Scientist: The target is S-adenosylmethionine decarboxylase proenzyme from Eubacteriales.

Target sequence: MAYQLFLDLYDCNKNKIDDLELVTEIAHKAISDIGAYIVEECSHKFSPIGITYIAVISTSHFSIHTWPEYGYAAIDIFSCDKKIPDSIGEFLKNAFEAKSIKQNRFNRDIKGGA

Starting minibinder sequence: GNLSPAERRARIHELKLEIYNAEVFIESLENDIAADREMKEKNPAKRAQIQERIAFDQMAKGKLQERLARLQRELAAVEAQ

Folding the sequences together gives this model.
């Protein structure tokens, strides 16, 4: 069973979602809370604003895209073999000081596809 | 080295999951690139900024495609043991 979580974070602290060091620290903590280790990561701070952070975790992946001009962040978490903790959305909401979030959780049956 | 039959079955299972993960991530980046191209067309004032986002996602997709190819070669090698 594969697990997918899409998070939309609204009305975030615009400085926090444009701070590459902070976004990276928050991503590392979220990945650690999933009980996973990063195989490869890359990130970029765009000019004049905005960040993309991407990590591959063997059979899982994690991404954050931010648009500070809108106070918005999009987060994608995928796991082939581990459930994504129910607490992860609240952690990320509080870390980025979002006023609201939208969570979409899907289970993907991989016996039919891969 | 050569794996035991049980280790070989476990490694094949793990590699298939890693391949599936890479394929899903590549598809996600392709969708992000497509969405950003639409936004670029609708936002001329931000064209250069959005193009920088597309370029990063294209580079990241390239790295994942290289990882996918390595995993597929490893799977073939383990299956041939």
């Amino acid at each position: 069973m594969a697990y997918q979580l899409f998070l939309d974070l609204y009305d975030c602290n615009k400085n926090k979602i444009d701070d590459l060091e902070l976004v990276t620290e928050i991503a590392h903590k979220a990945i650690s809370d999933i009980g996973a280790y990063i195989v490869e990561e890359c990130s970029h701070k765009f000019s004049p604003i905005g960040i993309t952070y991407i990590a591959v975790i063997s059979t899982s992946h994690f991404s954050i895209h931010t648009w500070p001009e809108y106070g918005y962040a999009a987060i994608d978490i995928f796991s082939c073999d581990k459930k994504i903790p129910d607490s992860i959305g609240e952690f990320l909401k509080n870390a980025f000081e979002a006023k609201s979030i939208k969570q979409n959780r899907f289970n993907r049956d991989i016996k039919g596809g891969a | 080295g050569n794996l035991s039959p049980a280790e070989r079955r476990a490694r094949i299972h793990e590699l298939k999951l890693e391949i599936y993960n890479a394929e899903v991530f590549i598809e996600s980046l392709e969708n992000d690139i497509a969405a950003d191209r639409e936004m670029k067309e609708k936002n001329p004032a931000k064209r250069a900024q959005i193009q920088e986002r597309i370029a990063f996602d294209q580079m990241a997709k390239g790295k994942l495609q290289e990882r996918l190819a390595r995993l597929q070669r490893e799977l073939a090698a383990v299956e041939a043991q």

Every structure and effect we discuss is computed by prediction, not measured.

Does the binder edit Arg53→Glu favour predicted binding or disfavour it?

Colleague: It strongly disfavours it. In the binder's second helix, Arg53 lies against target Phe46 and Trp67 and hydrogen-bonds to the backbone of target Thr66. Glutamate retains only Phe46, probably because it is shorter and cannot donate that bond. The starting design remains the parent sequence, our best so far.

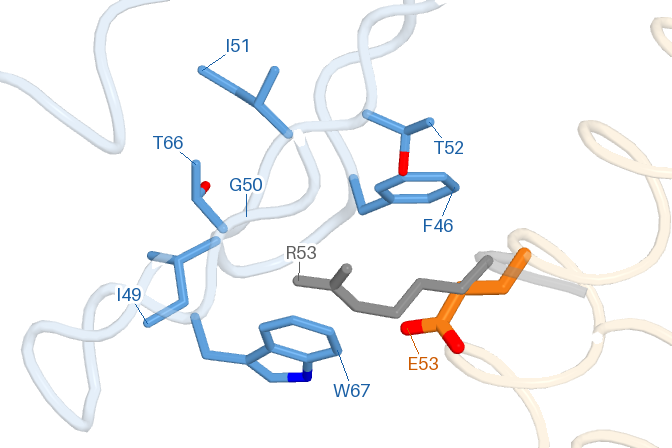
Arg53→Glu near target Phe46, Thr66 and Trp67, with the old side chain gray, the new one orange and target residues blue. Dashes in these pictures mark polar contacts in a single prediction; a bond that most other predictions lack is treated as absent in the text.

Scientist: Give a verdict on Leu17→Gln + Arg53→Ala + Lys63→Glu: is predicted binding tighter, looser or the same?

Colleague: Much looser, with no reliable placement on the target. Alanine removes Arg53's reach, while glutamine puts a polar group where Leu17 meets target Thr59, Cys80 and Ile110. Binder Lys63 only grazes target Glu40 and Cys42. The effects can't be separated.

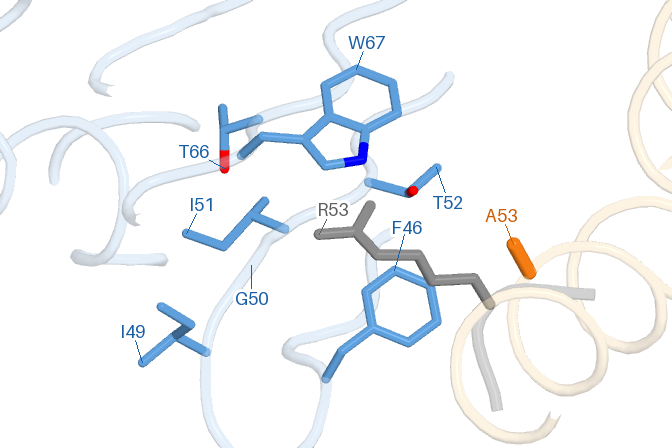
Arg53→Ala beside target Phe46, Thr66 and Trp67.

Scientist: Would Lys46→Arg leave the binder binding any differently from the parent sequence?

Colleague: No, essentially no differently in the prediction. This binder loop residue keeps its salt bridge to target Glu69 and adds packing there, but loses its hydrogen bond to target Tyr70. Either positive side chain seems to serve, and lysine stays.

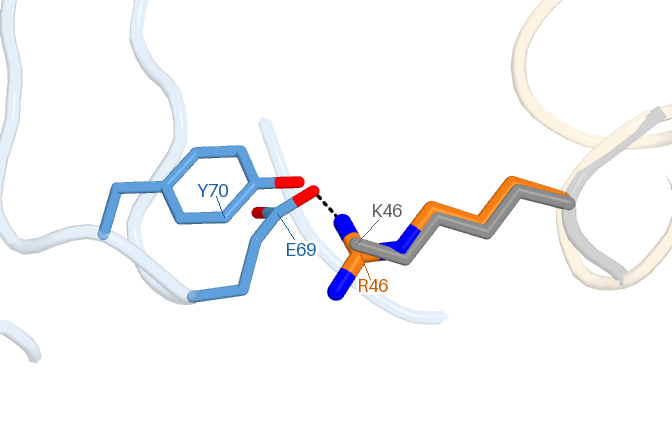
Lys46→Arg beside target Glu69 and Tyr70.

Scientist: Does the Glu14→Thr + Phe25→Ser + Asp57→Gln variant represent an improvement?

Colleague: No, a large predicted regression. Phe25, in the binder's first helix, covers target Ile54, Val56, His61 and Ser63, whereas serine reaches only His61, with a hydrogen bond. Lost hydrophobic cover is a plausible cause, since the other edited positions make little contact. Binder Leu17 also slips off target Thr59 and Cys80.

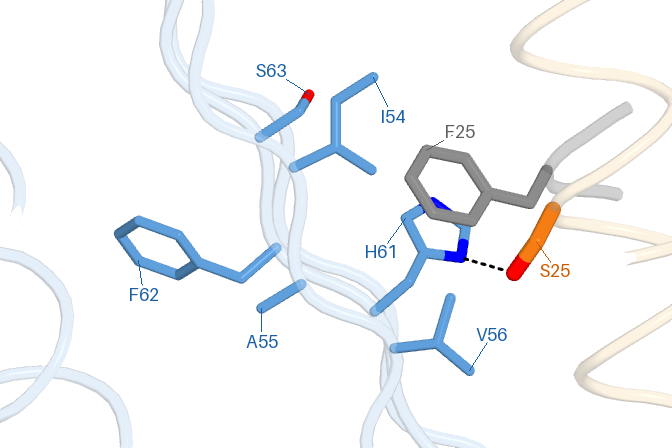
Phe25→Ser near target Ile54, Val56, His61 and Ser63.

Scientist: If the parent sequence acquires Leu17→Ile + Gln49→Arg + Phe56→Tyr, which way would predicted binding move?

Colleague: Sharply downward, most likely, and no dependable complex emerges. Binder Phe56 sits against target Cys42, Ser43, His44, Phe46 and Thr52, where an added hydroxyl might not fit. But Leu17's shape changes too, as does Gln49 beside target Pro48, so the cause is uncertain.

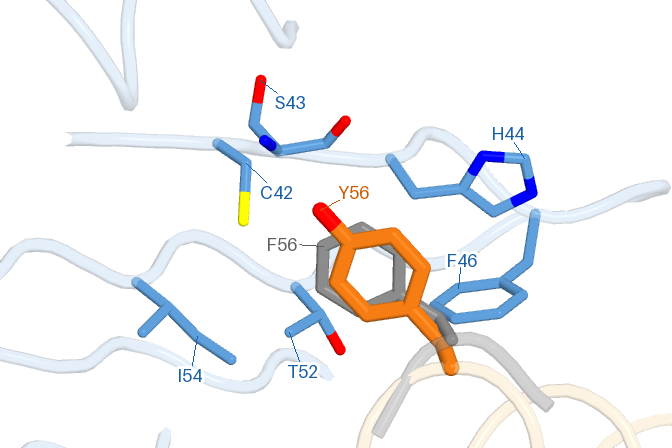
Phe56→Tyr among target Cys42, His44, Phe46 and Thr52.

Scientist: Does Asp32→His favour binding or disfavour it?

Colleague: The prediction favours it, and this becomes the parent sequence. Asp32, in the binder's first helix, only brushes target His65. Histidine rests against that ring and hydrogen-bonds to target Asp76. Removing a negative charge near that aspartate may also help, even though binder Glu52 loses its hydrogen bonds.

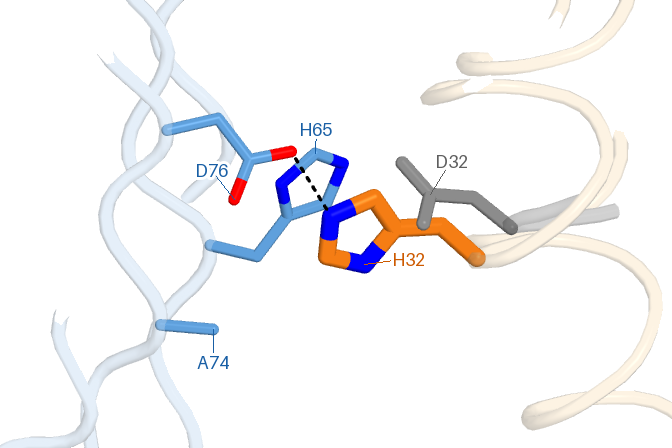
Asp32→His beside target His65 and Asp76.

Scientist: What's the verdict on Asp36→Leu + Gln49→Tyr + Arg67→Tyr?

Colleague: Tighter, as modelled, and all three carry forward. Leu36 packs against target Trp67, which aspartate scarcely reached. Tyr49 extends glutamine's contact with target Pro48 to Ile49 and Trp67, while Tyr67 adds target Val39 and Glu40 to arginine's Val56. Broader nonpolar contact probably outweighs His32's lost bond to target Asp76, though no edit can be credited alone.

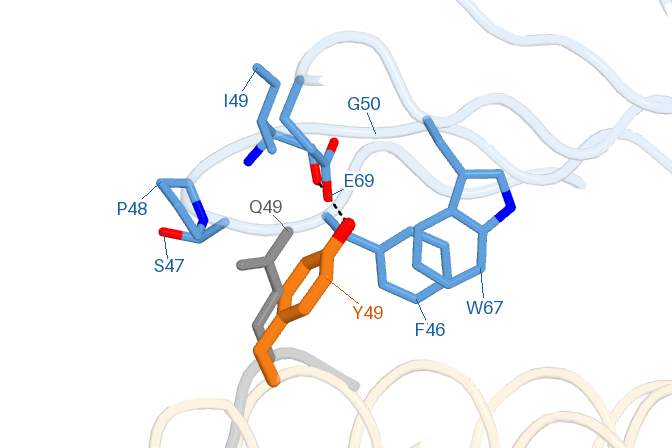
Gln49→Tyr near target Pro48, Ile49 and Trp67.

Scientist: Would Lys46→Glu change how the binder binds?

Colleague: Yes, it is predicted to bind far more weakly. Lysine's hydrogen bond to target Tyr70 disappears, and the binder adopts another pose, with Glu46 against target Phe106. Repulsion from target Glu69 would explain why glutamate fares badly where arginine is tolerated.

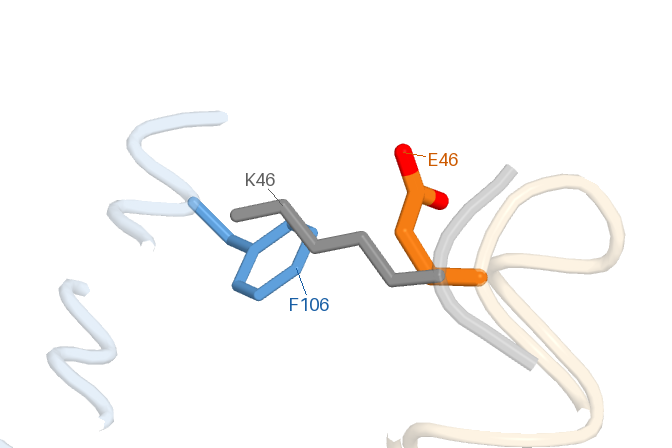
Lys46→Glu near target Phe106, with the parent binder superimposed on the variant's pose.

Scientist: Is Asn21→Trp + Val24→Glu + Tyr49→Trp an improvement?

Colleague: No, a severe computed regression, leaving the pose unresolved. Binder Asn21 hydrogen-bonds to target His61 and the backbone of Ser58 and Ser60, a network bulky tryptophan is unlikely to reproduce. Glutamate also brings charge to Val24's contact with target His61 and Phe78, and position 49 gains a larger ring. Any could contribute.

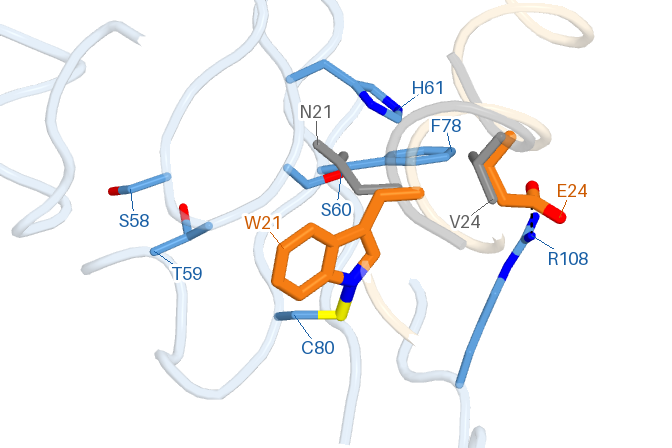
Asn21→Trp + Val24→Glu near target Ser58, Ser60, His61 and Phe78.

Scientist: Suppose the parent sequence takes on Lys16→Glu + Asn21→Leu + Leu29→Arg. Where does binding go?

Colleague: Far downward, the prediction suggests. Leu21 touches target Thr59, Phe78 and Cys80 but forms none of asparagine's hydrogen bonds, and binder Glu18 loses target Ser58. Arg29 keeps leucine's contact with target Ile54 and bonds to His65, while position 16 makes no lasting contact either way. I suspect the missing polar network, though it isn't isolated.

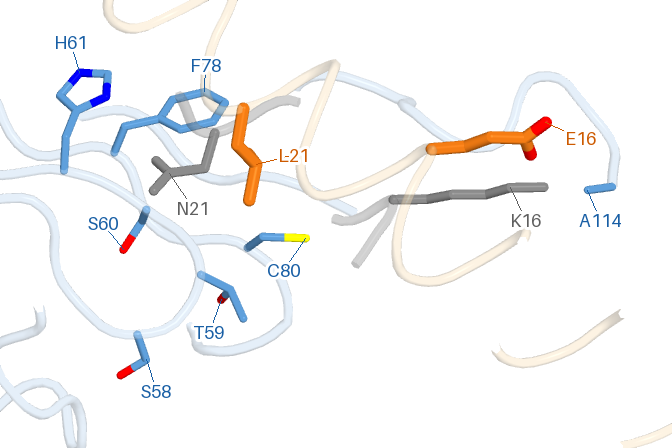
Asn21→Leu + Lys16→Glu, shown with target Ser58, Thr59, His61 and Phe78.

Scientist: Does Ser28→Asn + Tyr49→Val + Phe56→Thr favour binding or disfavour it?

Colleague: It is heavily disfavoured in the prediction, and the binder shifts. Position 28 loses its hydrogen bond to target Asp76. Val49 ends up at target Phe6 and Asn104, and Thr56 at target Trp67, away from their former partners. Small branched side chains probably can't fill the space the rings occupied.

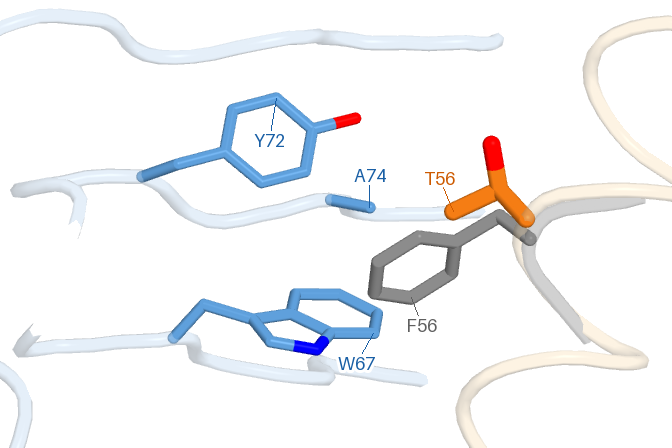
Phe56→Thr near target Trp67, with the parent binder overlaid on the variant's pose.

Scientist: Tighter, looser or the same for Lys16→Trp + Glu52→Tyr + Tyr67→Phe?

Colleague: Much looser is the prediction, with no trustworthy pose. Binder Lys16 has no steady partner, Glu52 leans on target Phe46, and Tyr67 lies over target Val39, Glu40 and Val56. Two rings arrive and a hydroxyl leaves, but these contacts don't explain so large a drop.

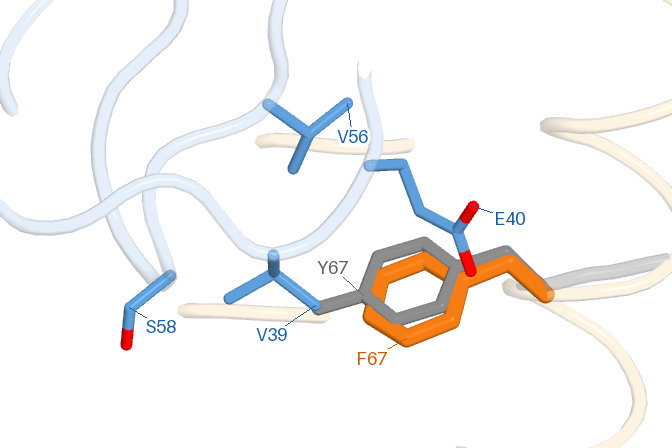
Tyr67→Phe near target Val39, Glu40 and Val56, with the variant overlaid on the parent's pose.

Scientist: Would Glu14→Asp + Arg53→Asp + Phe56→Tyr make any difference?

Colleague: Yes, far weaker predicted binding, without a settled placement. Binder Arg53 now bonds to the backbone of both target Ile51 and Thr66, which aspartate is ill suited to do. That echoes the glutamate result, although Phe56 changes too. Glu14 only skims target Ser58 and Thr59.

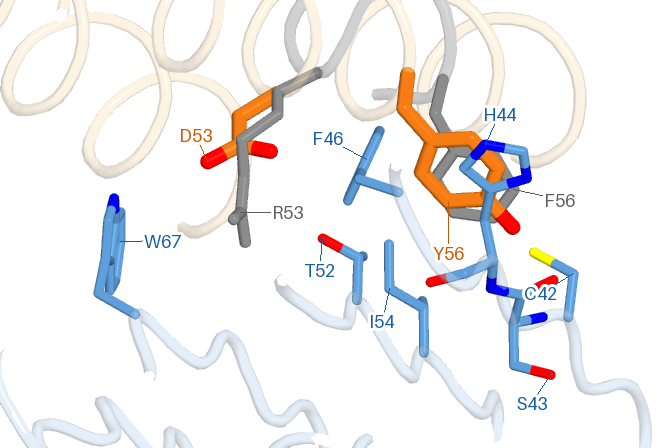
Phe56→Tyr + Arg53→Asp near target His44, Phe46, Thr52 and Trp67.

Scientist: Does Phe25→His + Lys46→Phe + Tyr67→Arg improve on the parent sequence?

Colleague: No, it regresses badly in the prediction, and the docking is uncertain. Histidine brings polarity to target Ile54 and Val56, phenylalanine removes the positive charge near target Glu69, and Tyr67's ring leaves target Val39 and Glu40. The losses may add up.

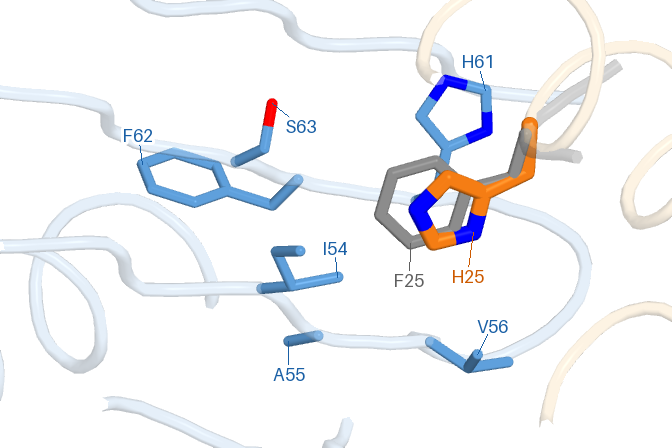
Phe25→His near target Ile54, Val56 and His61.

Scientist: With Phe25→Leu + Leu29→Lys + Asp57→Pro, which direction would binding move?

Colleague: Steeply downward, by prediction, with no convincing complex. Binder Phe25 and Leu29 both contact target Ile54; one shrinks and the other becomes charged. Asp57 hardly meets the target, but proline could distort the binder's second helix. None can be singled out.

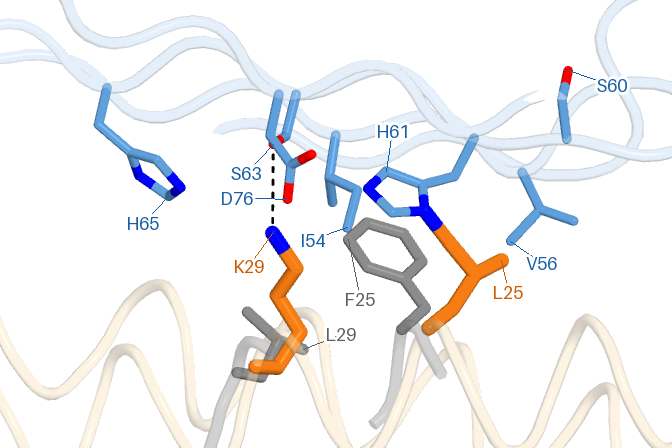
Phe25→Leu + Leu29→Lys near target Ile54, Val56 and His61.

Scientist: Is Phe25→Leu + Lys46→Arg + Gln51→Lys favoured or disfavoured?

Colleague: Favoured in the prediction, making this the parent sequence. Leu25 keeps target Ile54 and His61 while giving up Val56 and Ser63. Arg46 retains the bond to target Tyr70 and adds a salt bridge to Glu69, and position 51 has no stable contact before or after. Binder Val24 also gains target Arg108. Arginine alone was neutral in an earlier background, so credit stays with the combination.

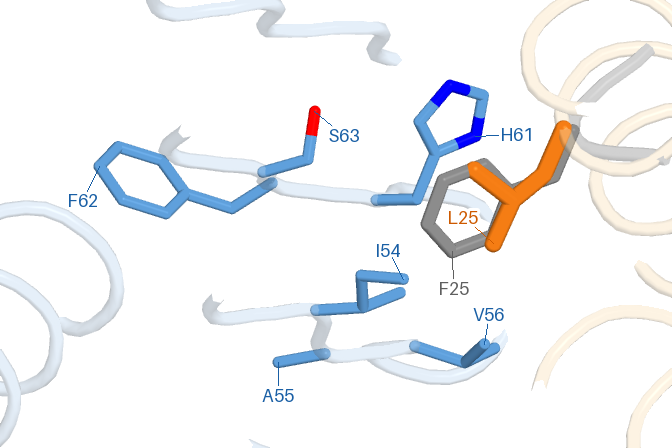
Phe25→Leu beside target Ile54, Val56 and His61.

Scientist: And the verdict on Leu29→His?

Colleague: Looser, as computed, so leucine stays. Histidine still touches target Ile54, but binder Val24 and Glu27 lose their packing and salt bridge, respectively, with target Arg108. A polar ring may sit less well on isoleucine and nudge the first helix.

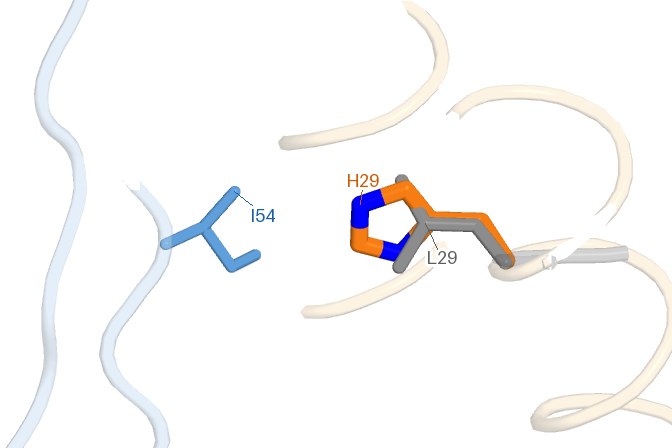
Leu29→His beside target Ile54.

Scientist: Would Leu25→Phe + His32→Leu + Tyr67→Arg bind any differently?

Colleague: Yes, more weakly in the prediction. Phe25 regains target Val56 and Ser63, and Leu32 still meets target His65, but Arg67 keeps only target Val56. Binder Leu29 also loses target Ile54, and Val24 loses target Arg108. The restored contacts seem insufficient to offset these losses.

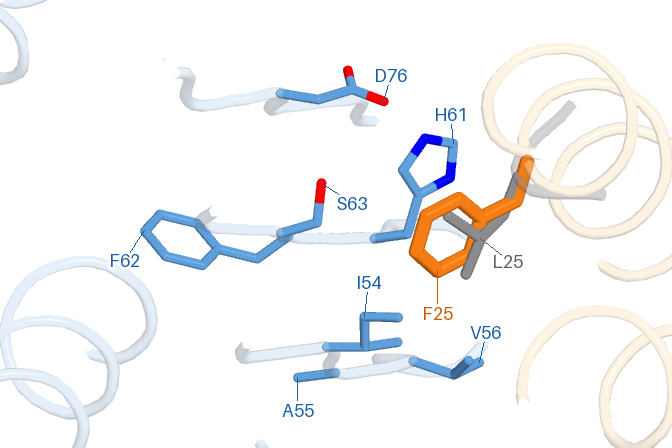
Leu25→Phe near target Ile54, Val56, His61 and Ser63.

Scientist: Which design is best overall?

Colleague: The one carrying Phe25→Leu + Asp32→His + Asp36→Leu + Lys46→Arg + Gln49→Tyr + Gln51→Lys + Arg67→Tyr. It is predicted to bind far better than the start, with a confidently modelled interface.

Its sequence: GNLSPAERRARIHELKLEIYNAEVLIESLENHIAALREMKEKNPARRAYIKERIAFDQMAKGKLQEYLARLQRELAAVEAQ

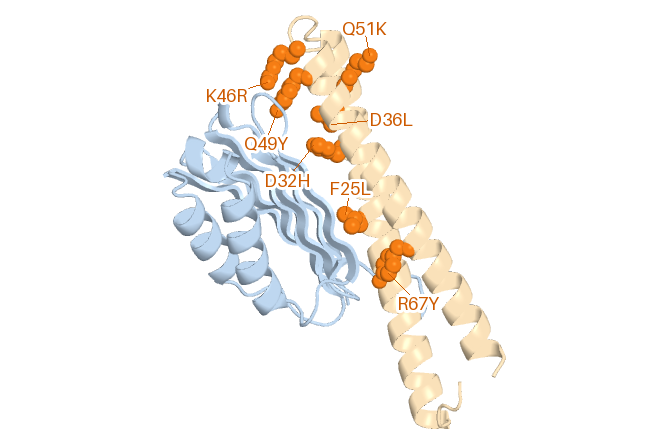
The final complex, with the target pale blue, the binder pale orange and side chains that differ from the start as orange spheres.

Scientist: What does this target want from a binder?

Colleague: The predictions favour broad nonpolar packing around a few polar anchors. Single edits support a long hydrogen-bond donor, arginine, at binder position 53, a positive charge at 46 facing target Glu69, histidine at 32 against target His65, and leucine at 29 on target Ile54.

Combined edits give less certain support to Asn21 for bonding to the target's Ser58–His61 stretch, and to hydrophobic side chains at binder positions 17, 24 and 25. They also favour Leu36 and Tyr49 around target Trp67, Phe56 by target His44 and Phe46, and Tyr67 over target Val39 and Val56.

The predictions argue most clearly against acids at binder positions 46 and 53. More tentatively, avoid replacing Asn21, shrinking the rings at 49 and 56, making 25 or 29 polar, or putting proline in the second helix.